Engineer: Which surface of the target does this antibody Fv cover?

Analyst: It covers a set of strands, their adjoining loops and an acidic helix on a BON domain-containing protein from Cupriavidus. All structures and binding outcomes here are computed, not measured.

Engineer: The target sequence is: MMQTEIQASTWTSPDEEDELLRERIGTCIAEACGGDMPDGVAVHVVDRQVTITGRVEDSDLSRRIAQAAATPPGILGVTNLLVTRVPSQAQGS

The starting Fv is: VH: QVQLQESGPGLVKPSQTLSLTCSFSGFSLDDKKIRVGWIRQPSGKGLEWLAYILFDDGKRYNPSLKSRLTISKDTSKNQVSLKITSVTAADTAVYFCARLYGYLADYWGQGTLVTVSS VL: DIQMTQSTSSLSASVGDRVTITCRASQRLYNALAWYQQKPGKAVKLLIYYASNLQSGVPSRFSGSGSGTDYTLTISSLQQEDFATYFCQQPYRRPFTFGQGTKLEIK

Predicted structure:
Amino acid sequence: MMQTEIQASTWTSPDEEDELLRERIGTCIAEACGGDMPDGVAVHVVDRQVTITGRVEDSDLSRRIAQAAATPPGILGVTNLLVTRVPSQAQGS
Amino acid sequence: QVQLQESGPGLVKPSQTLSLTCSFSGFSLDDKKIRVGWIRQPSGKGLEWLAYILFDDGKRYNPSLKSRLTISKDTSKNQVSLKITSVTAADTAVYFCARLYGYLADYWGQGTLVTVSS
Amino acid sequence: DIQMTQSTSSLSASVGDRVTITCRASQRLYNALAWYQQKPGKAVKLLIYYASNLQSGVPSRFSGSGSGTDYTLTISSLQQEDFATYFCQQPYRRPFTFGQGTKLEIK
């Protein structure tokens, strides 16, 4: 990630800075997950604090997403609230 | 044990400045996940965030009131203060101090009533 | 600003009842939604965070659900101490706005 984008964000509102960081985090998650953001995963950023919500298949994917979300510089913390999918619904045969 | 307690004047005359102090214990503003801020509730009405302050002295204000609000902290005293200038009857409310942890107001004070009356 | 609407301002119920309180946001919150309990003269209490996560120390009869713009707080079996005013609040975008409140009263 280029230093120029970070410098530009210091001249923007806190909401714009959080949105730019959210976009960068989304890119990092997509790259860690085969190129696309996993369906049903949402990233929330306020004051450089990151919260991840949604539903994923297993704990390994959840951990990978949280690790990817921590990659951009300037993040003050990541709260992982991803729920691992419950197989009972997949067992409907 | 996390505690927050509001201190305020009770009664303020219109056009004056309202000053509030929050004294807290059981946590420190040096924690980068912690914010402390102010919420108010006019009688019979909803809750409204006013301002909060971050560990690095970053300040966030409700835009509708920003021109009249000043928040500050004294980390050594575990205090956060709010000033509201040019008060009117519309500023009569119960004022709460609250801790934000991960954007959630997980601990609140009991509130202090401020009445703006001539 | 994101508007938070609790369409019911007051609700009457009896001990033992199942109670549902609703909250609608003017835009998607992506589950960034909290519920608070307020009783006169007492500190406000956080009940539910991120739509469905129960805060530590909150009885399991409280639960939250919803997604997108529509969220609910459910009390599965109402107790005497649950008569209070309940607020939803979005911590998604500043300013962090609250619903108007739903007062739960004894029938």
């Amino acid at each position: 990630m280029m230093q120029t984008e970070i410098q530009a964000s210091t001249w923007t509102s806190p909401d714009e800075e959080d949105e730019l960081l959210r976009e960068r985090i989304g890119t990092c998650i997509a790259e860690a997950c085969g190129g696309d953001m996993p369906d049903g995963v949402a990233v929330h950023v306020v004051d450089r604090q990151v919260t991840i919500t949604g539903r994923v298949e297993d704990s390994d994917l959840s951990r990978r997403i949280a690790q990817a979300a921590a990659t951009p510089p300037g993040i003050l913390g990541v709260t992982n609230l991803l729920v691992t999918r419950v197989p009972s619904q997949a067992q409907g045969s | 044990q996390v505690q927050l307690q509001e201190s305020g004047p009770g009664l303020v005359k219109p056009s004056q400045t309202l000053s509030l102090t929050c004294s807290f214990s059981g946590f420190s503003l040096d924690d980068k996940k912690i914010r402390v801020g102010w919420i108010r509730q006019p009688s019979g009405k909803g809750l409204e965030w006013l301002a909060y302050i971050l560990f690095d002295d970053g300040k966030r204000y409700n835009p509708s009131l920003k021109s009249r609000l000043t928040i500050s902290k004294d980390t050594s005293k575990n205090q956060v203060s709010l000033k509201i200038t040019s008060v009117t009857a519309a500023d009569t409310a119960v004022y709460f101090c609250a801790r934000l942890y991960g954007y959630l107001a997980d601990y609140w004070g009991q509130g202090t009533l401020v009445t703006v009356s001539s | 600003d994101i508007q938070m609407t609790q369409s019911t301002s007051s609700l009457s119920a009896s001990v033992g009842d199942r109670v549902t309180i609703t909250c609608r946001a003017s835009q998607r919150l992506y589950n960034a939604l909290a519920w608070y309990q307020q009783k006169p003269g007492k500190a406000v209490k956080l009940l539910i965070y991120y739509a469905s996560n129960l805060q530590s120390g909150v009885p399991s009869r409280f639960s939250g659900s919803g997604s997108g713009t529509d969220y609910t707080l459910t009390i599965s079996s109402l107790q005497q101490e649950d008569f209070a005013t309940y607020f939803c609040q979005q911590p998604y975008r500043r300013p962090f706005t609250f619903g108007q409140g739903t007062k739960l009263e004894i029938k």

Analyst: Numbering is sequential along each chain. H: and L: mark the binder's heavy and light chains, and unprefixed residues belong to the target.

Engineer: H:Tyr52, in CDR-H2, rests against Asp47 and hydrogen-bonds to it. Does H:Tyr52 to Arg make the binder less effective?

Analyst: Yes, far less effective in the prediction. No reliable bound arrangement emerges. Arginine might seem to suit an aspartate, but three binder arginines already pair with Asp47, so another may crowd the site with positive charge.

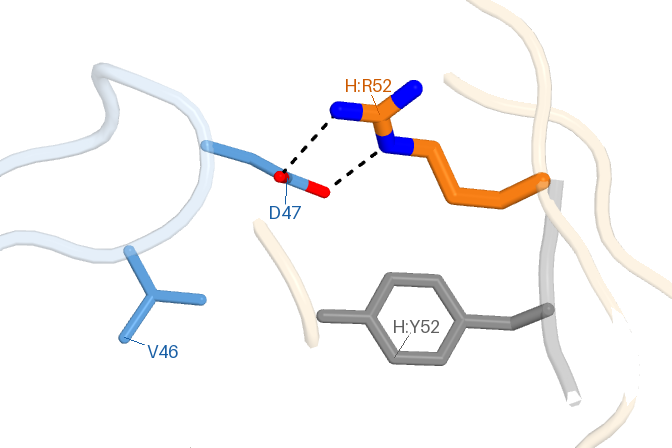
H:Tyr52 to Arg beside Val46 and Asp47, with the old side chain gray, the new one orange and target residues blue. The close-ups each come from a single predicted structure, whose polar contacts are dashed; only those that persist from model to model count as bonds in the text.

Engineer: H:Arg60, also in CDR-H2, touches Pro14 and forms a salt bridge with Asp47. Would H:Arg60 to Asp be worth keeping?

Analyst: No, predicted binding declines sharply, and the binder's placement becomes uncertain. Reversing the charge probably turns attraction to Asp47 into repulsion.

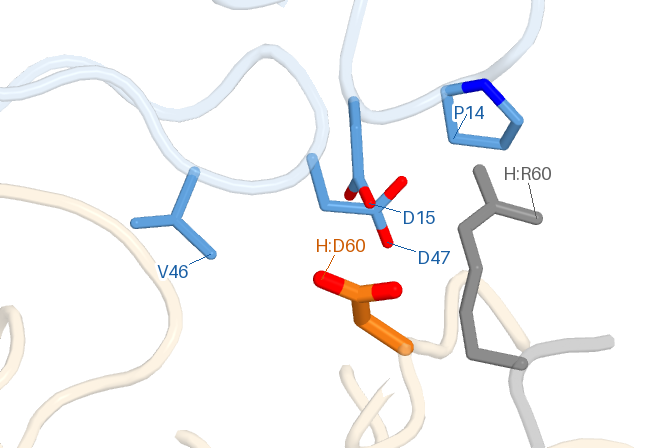
H:Arg60 to Asp, with Pro14, Asp15 and Asp47.

Engineer: L:Pro91, in CDR-L3, makes a backbone hydrogen bond to His44. Would L:Pro91 to Val outcompete the parent sequence?

Analyst: Yes, it is predicted to, and it carries forward. The backbone bond persists, while L:Arg94 loses contact with Pro14. These contacts don't explain the gain, though replacing a rigid proline may let the loop settle better.

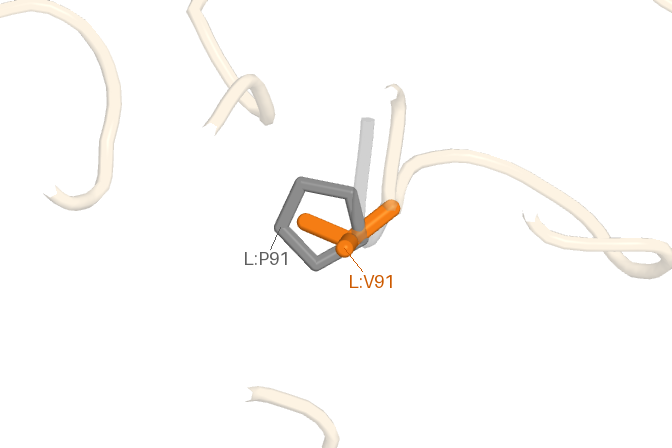
L:Pro91 to Val, with no target residue close enough to draw.

Engineer: The next candidate combines H:Arg60 to Tyr with L:Tyr49 to Gln. The arginine meets Pro14 and Asp47, and the framework tyrosine lies against Leu81. Does this compromise binding?

Analyst: Yes, modelled binding suffers badly, with no dependable complex to inspect. Losing the salt bridge would fit both failures at H:Arg60, but either substitution could be responsible.

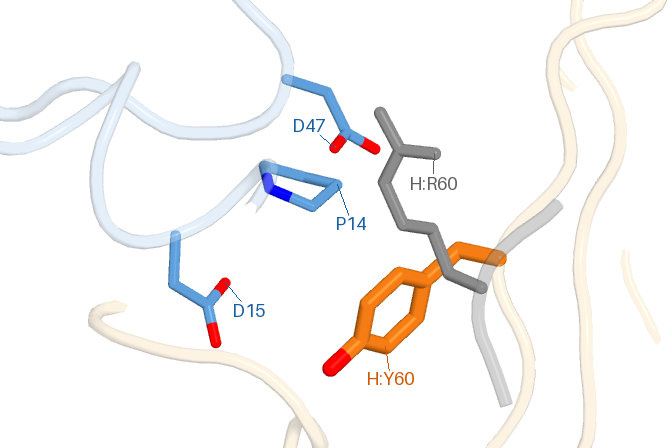
H:Arg60 to Tyr, with Pro14, Asp15 and Asp47.

Engineer: H:Gly102, in CDR-H3, has no consistent contact, and L:Arg93, in CDR-L3, now just grazes Asp15. Would H:Gly102 to Asn with L:Arg93 to Met be a step backward?

Analyst: No, the prediction is more like standing still, so the parent sequence stays. The asparagine hydrogen-bonds to Thr79, and the methionine finds no lasting partner. The new bond may only repay the cost of displacing water.

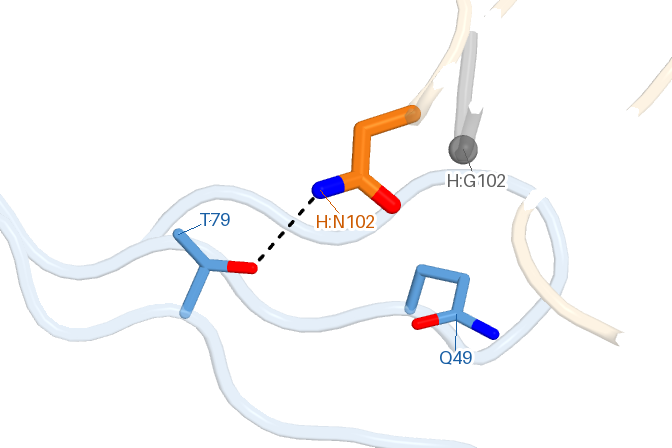
H:Gly102 to Asn, with Gln49 and Thr79.

Engineer: H:Arg35, in CDR-H1, and H:Tyr52 both press on Asp47, with a salt bridge and a hydrogen bond respectively. In which direction does H:Arg35 to Gln with H:Tyr52 to Gly push binding?

Analyst: Upward, as computed, and both enter the parent sequence. Neither new residue holds a steady contact. H:Tyr103 gains a hydrogen bond to Asp47, while salt bridges from H:Asp56 to Arg48 and L:Arg94 to Asp18 disappear. Less crowding around Asp47 could explain the gain, but neither substitution can take sole credit.

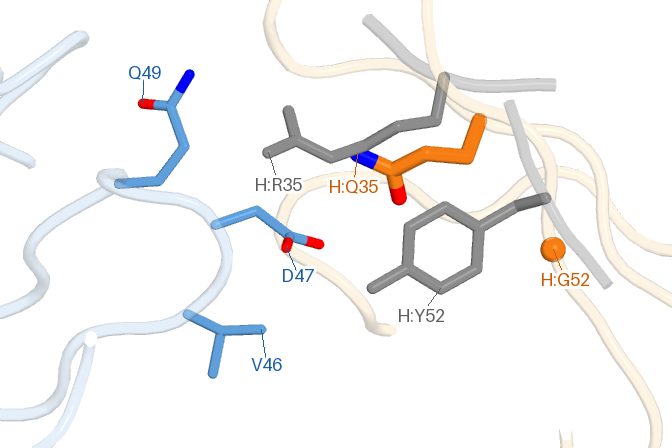
H:Arg35 to Gln and H:Tyr52 to Gly, with Val46, Asp47 and Gln49.

Engineer: Besides that hydrogen bond, H:Tyr103 in CDR-H3 leans on Val46 and Asp47. Does H:Tyr103 to Pro make the binder less effective?

Analyst: No, it is predicted to be more effective, and it is kept. Proline retains only the Val46 contact. H:Lys32 now touches Leu76, and H:Lys33 takes over its backbone bond to Gln49, while some light-chain contacts with Thr53 and His44 lapse. Proline may stiffen the loop while giving Val46 a nonpolar partner.

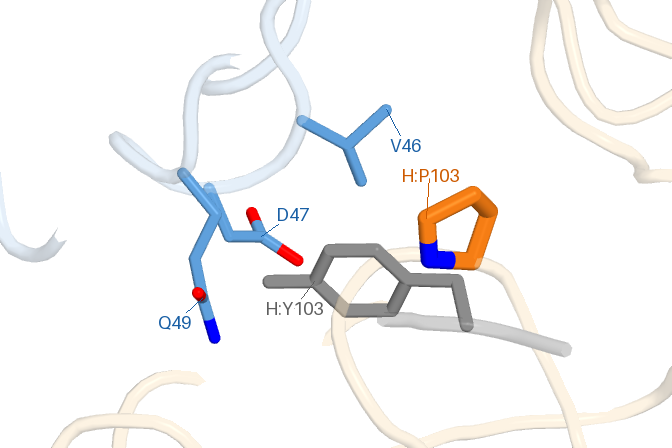
H:Tyr103 to Pro, with Val46, Asp47 and Gln49.

Engineer: L:Arg94, in CDR-L3, forms salt bridges with Asp15 and Asp47. Would L:Arg94 to Lys be worth adopting?

Analyst: Not especially; expected binding barely changes, so arginine stays. Lysine preserves both bridges, suggesting that positive charge matters more here than exact shape. Nearby, L:Arg93 approaches the similarly charged Arg22.

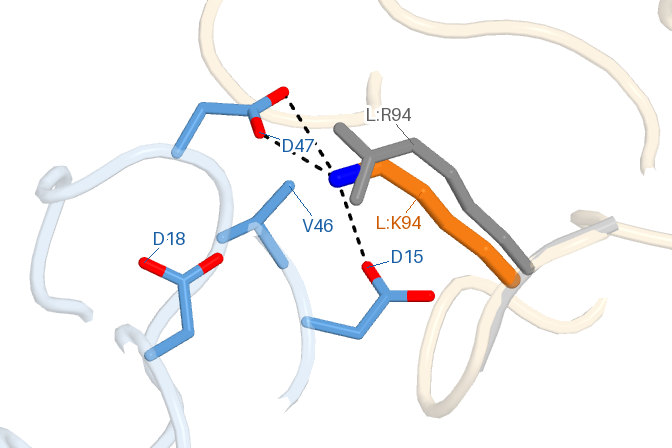
L:Arg94 to Lys, with Asp15, Asp18 and Asp47.

Engineer: L:Tyr50, in CDR-L2, lies across His44, Thr51, Thr53 and Leu81. Would L:Tyr50 to Gly, together with L:Arg94 to Ser at that bridging position, outcompete the parent sequence?

Analyst: No, it is predicted to lose by a wide margin. Its position on the target is unresolved. Removing both a broad aromatic surface and a positive charge plausibly undermines two separate anchors.

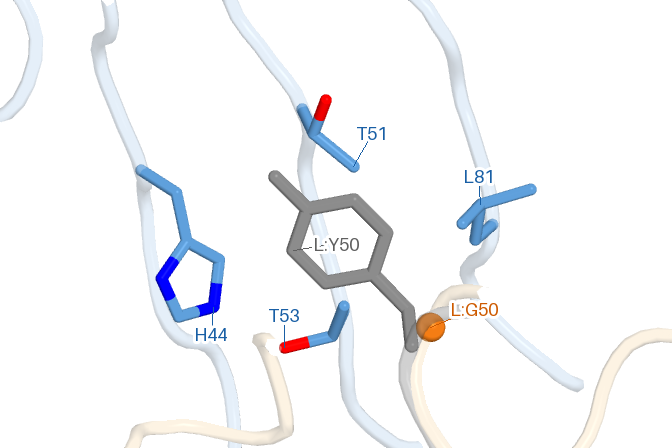
L:Tyr50 to Gly, overlaid on the parent's pose, with His44, Thr51, Thr53 and Leu81.

Engineer: L:Ala32, in CDR-L1, only brushes His44. Does L:Ala32 to Ser compromise binding when paired with L:Tyr50 to Asn, which replaces that same ring?

Analyst: Yes, severely in the prediction, and no trustworthy interface emerges. Both candidates lacking this tyrosine fare poorly, which suggests small side chains cannot cover the strands, although neither tests it alone.

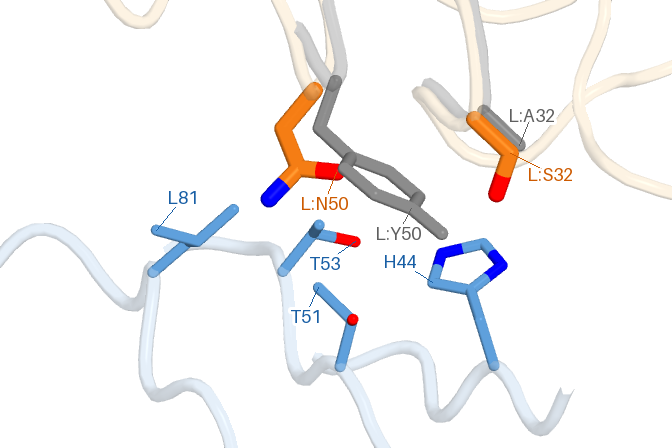
L:Tyr50 to Asn and L:Ala32 to Ser, overlaid on the parent's pose, with His44, Thr51, Thr53 and Leu81.

Engineer: H:Lys33, in CDR-H1, sits against Gln49 and bonds to it through its backbone. Would H:Lys33 to Asn be a step backward?

Analyst: No, computed binding stands still, and lysine stays. Asparagine also hydrogen-bonds to Gln49, so one polar contact probably substitutes for another.

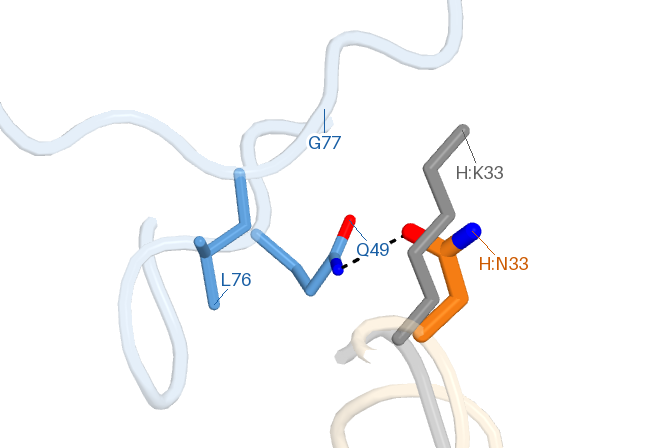
H:Lys33 to Asn, with Gln49, Leu76 and Gly77.

Engineer: H:Gly52 has no regular partner, and H:Tyr101, in CDR-H3, skims Gln49 and Thr79. Which way does H:Gly52 to Tyr with H:Tyr101 to Lys push binding?

Analyst: Upward in the prediction, and both carry forward. The restored tyrosine again rests on Asp47 and hydrogen-bonds to it, while the lysine only grazes Gln49. H:Lys33 loses its packing against Gln49, and H:Gln35 loses a bond it has in the parent to Asp47. The tyrosine may fit better without H:Arg35 nearby, but its effect isn't separated from the lysine's.

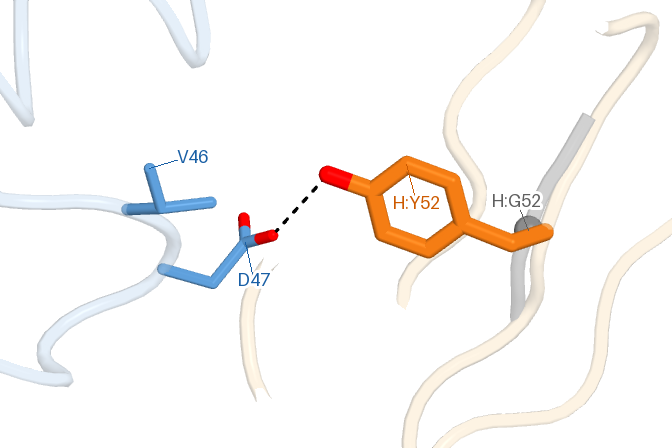
H:Gly52 to Tyr, with Val46 and Asp47.

Engineer: H:Leu54, in CDR-H2, also lies against Asp47. Does H:Leu54 to Asn make the binder less effective?

Analyst: Yes, less effective as modelled. Asparagine scarcely reaches Asp47, and L:Arg93 loses both a salt bridge to Glu19 and its proximity to Arg22. Leucine's nonpolar bulk probably fits against the target loop more snugly.

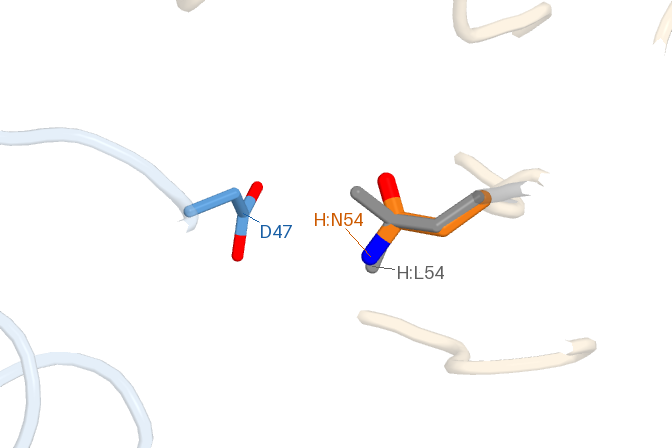
H:Leu54 to Asn, with Asp47.

Engineer: With H:Tyr52 bonded to Asp47 and L:Tyr49 against Leu81, would H:Tyr52 to Asp plus L:Tyr49 to Leu be worth keeping?

Analyst: No, predicted binding falls steeply. The aspartate puts negative charge beside Asp47, and the leucine hardly meets Leu81. L:Tyr50 also loses Leu81, and bonds to His44 and Glu19 lapse. Repulsion and poorer packing may both contribute.

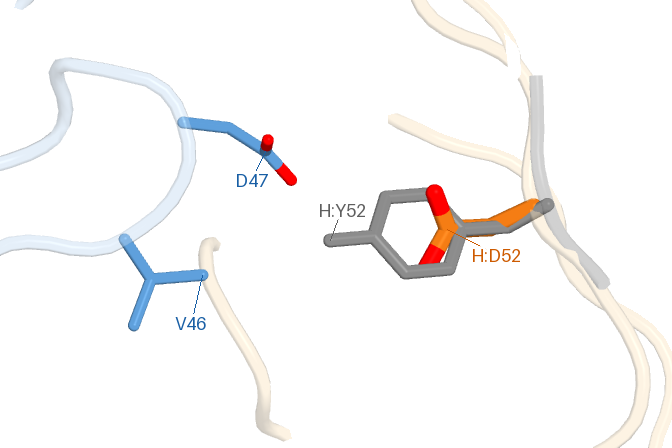
H:Tyr52 to Asp, with Val46 and Asp47.

Engineer: L:Arg93 pairs with Glu19 while close to Arg22, and L:Arg94 now bridges Asp15, Asp18 and Asp47. Would L:Arg93 to Pro with L:Arg94 to Tyr outcompete the parent sequence?

Analyst: No, it is expected to lose heavily. Proline makes no stable contact, and tyrosine only brushes Asp15. New packing, including L:Tyr92 against Val45 and Val46, apparently cannot replace the salt bridges.

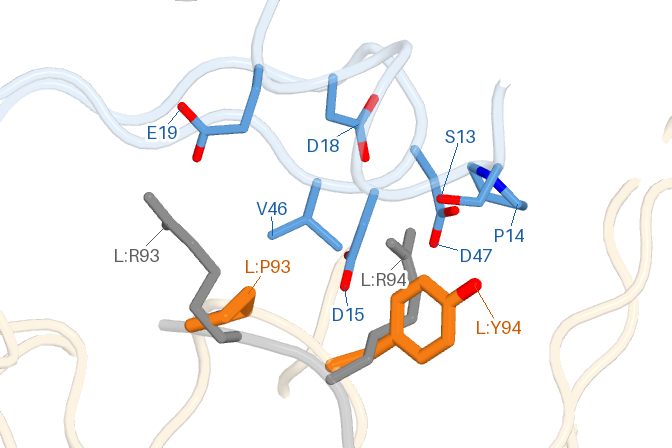
L:Arg93 to Pro and L:Arg94 to Tyr, with Asp15, Asp18, Glu19 and Asp47.

Engineer: Which candidate ranks highest overall?

Analyst: The one carrying H:Arg35 to Gln, H:Tyr101 to Lys, H:Tyr103 to Pro and L:Pro91 to Val. It is predicted to bind far better than the start, with a confidently modelled interface: VH: QVQLQESGPGLVKPSQTLSLTCSFSGFSLDDKKIQVGWIRQPSGKGLEWLAYILFDDGKRYNPSLKSRLTISKDTSKNQVSLKITSVTAADTAVYFCARLKGPLADYWGQGTLVTVSS VL: DIQMTQSTSSLSASVGDRVTITCRASQRLYNALAWYQQKPGKAVKLLIYYASNLQSGVPSRFSGSGSGTDYTLTISSLQQEDFATYFCQQVYRRPFTFGQGTKLEIK

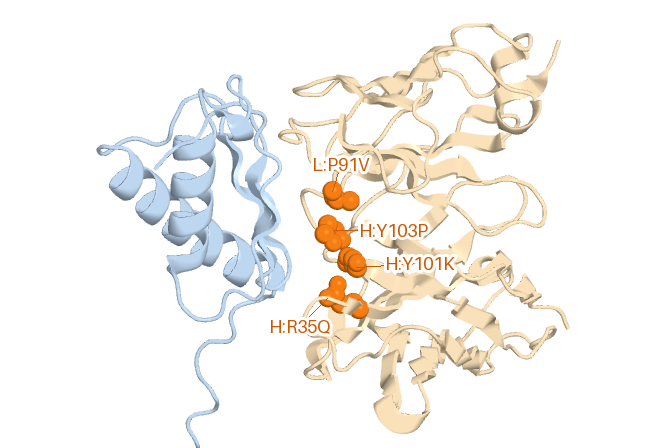
The final complex, with the target pale blue, the binder pale orange and side chains that differ from the start as orange spheres.

Engineer: What does this target want from a binder?

Analyst: The predictions favor surrounding Asp47 with a hydrogen-bonding ring at H:Tyr52, nonpolar bulk at H:Leu54, and positive charge at H:Arg60 and L:Arg94. The latter also reaches the acidic helix, and lysine serves about equally there. They favor aromatic cover of the strands and Leu81 from L:Tyr50 and L:Tyr49, though that evidence comes from paired substitutions, along with compact H:Pro103 against Val46 and L:Val91 in place of proline.

They argue against acidic residues beside Asp47, crowding it with another arginine, shrinking L:Tyr50, or removing both positive charges from CDR-L3.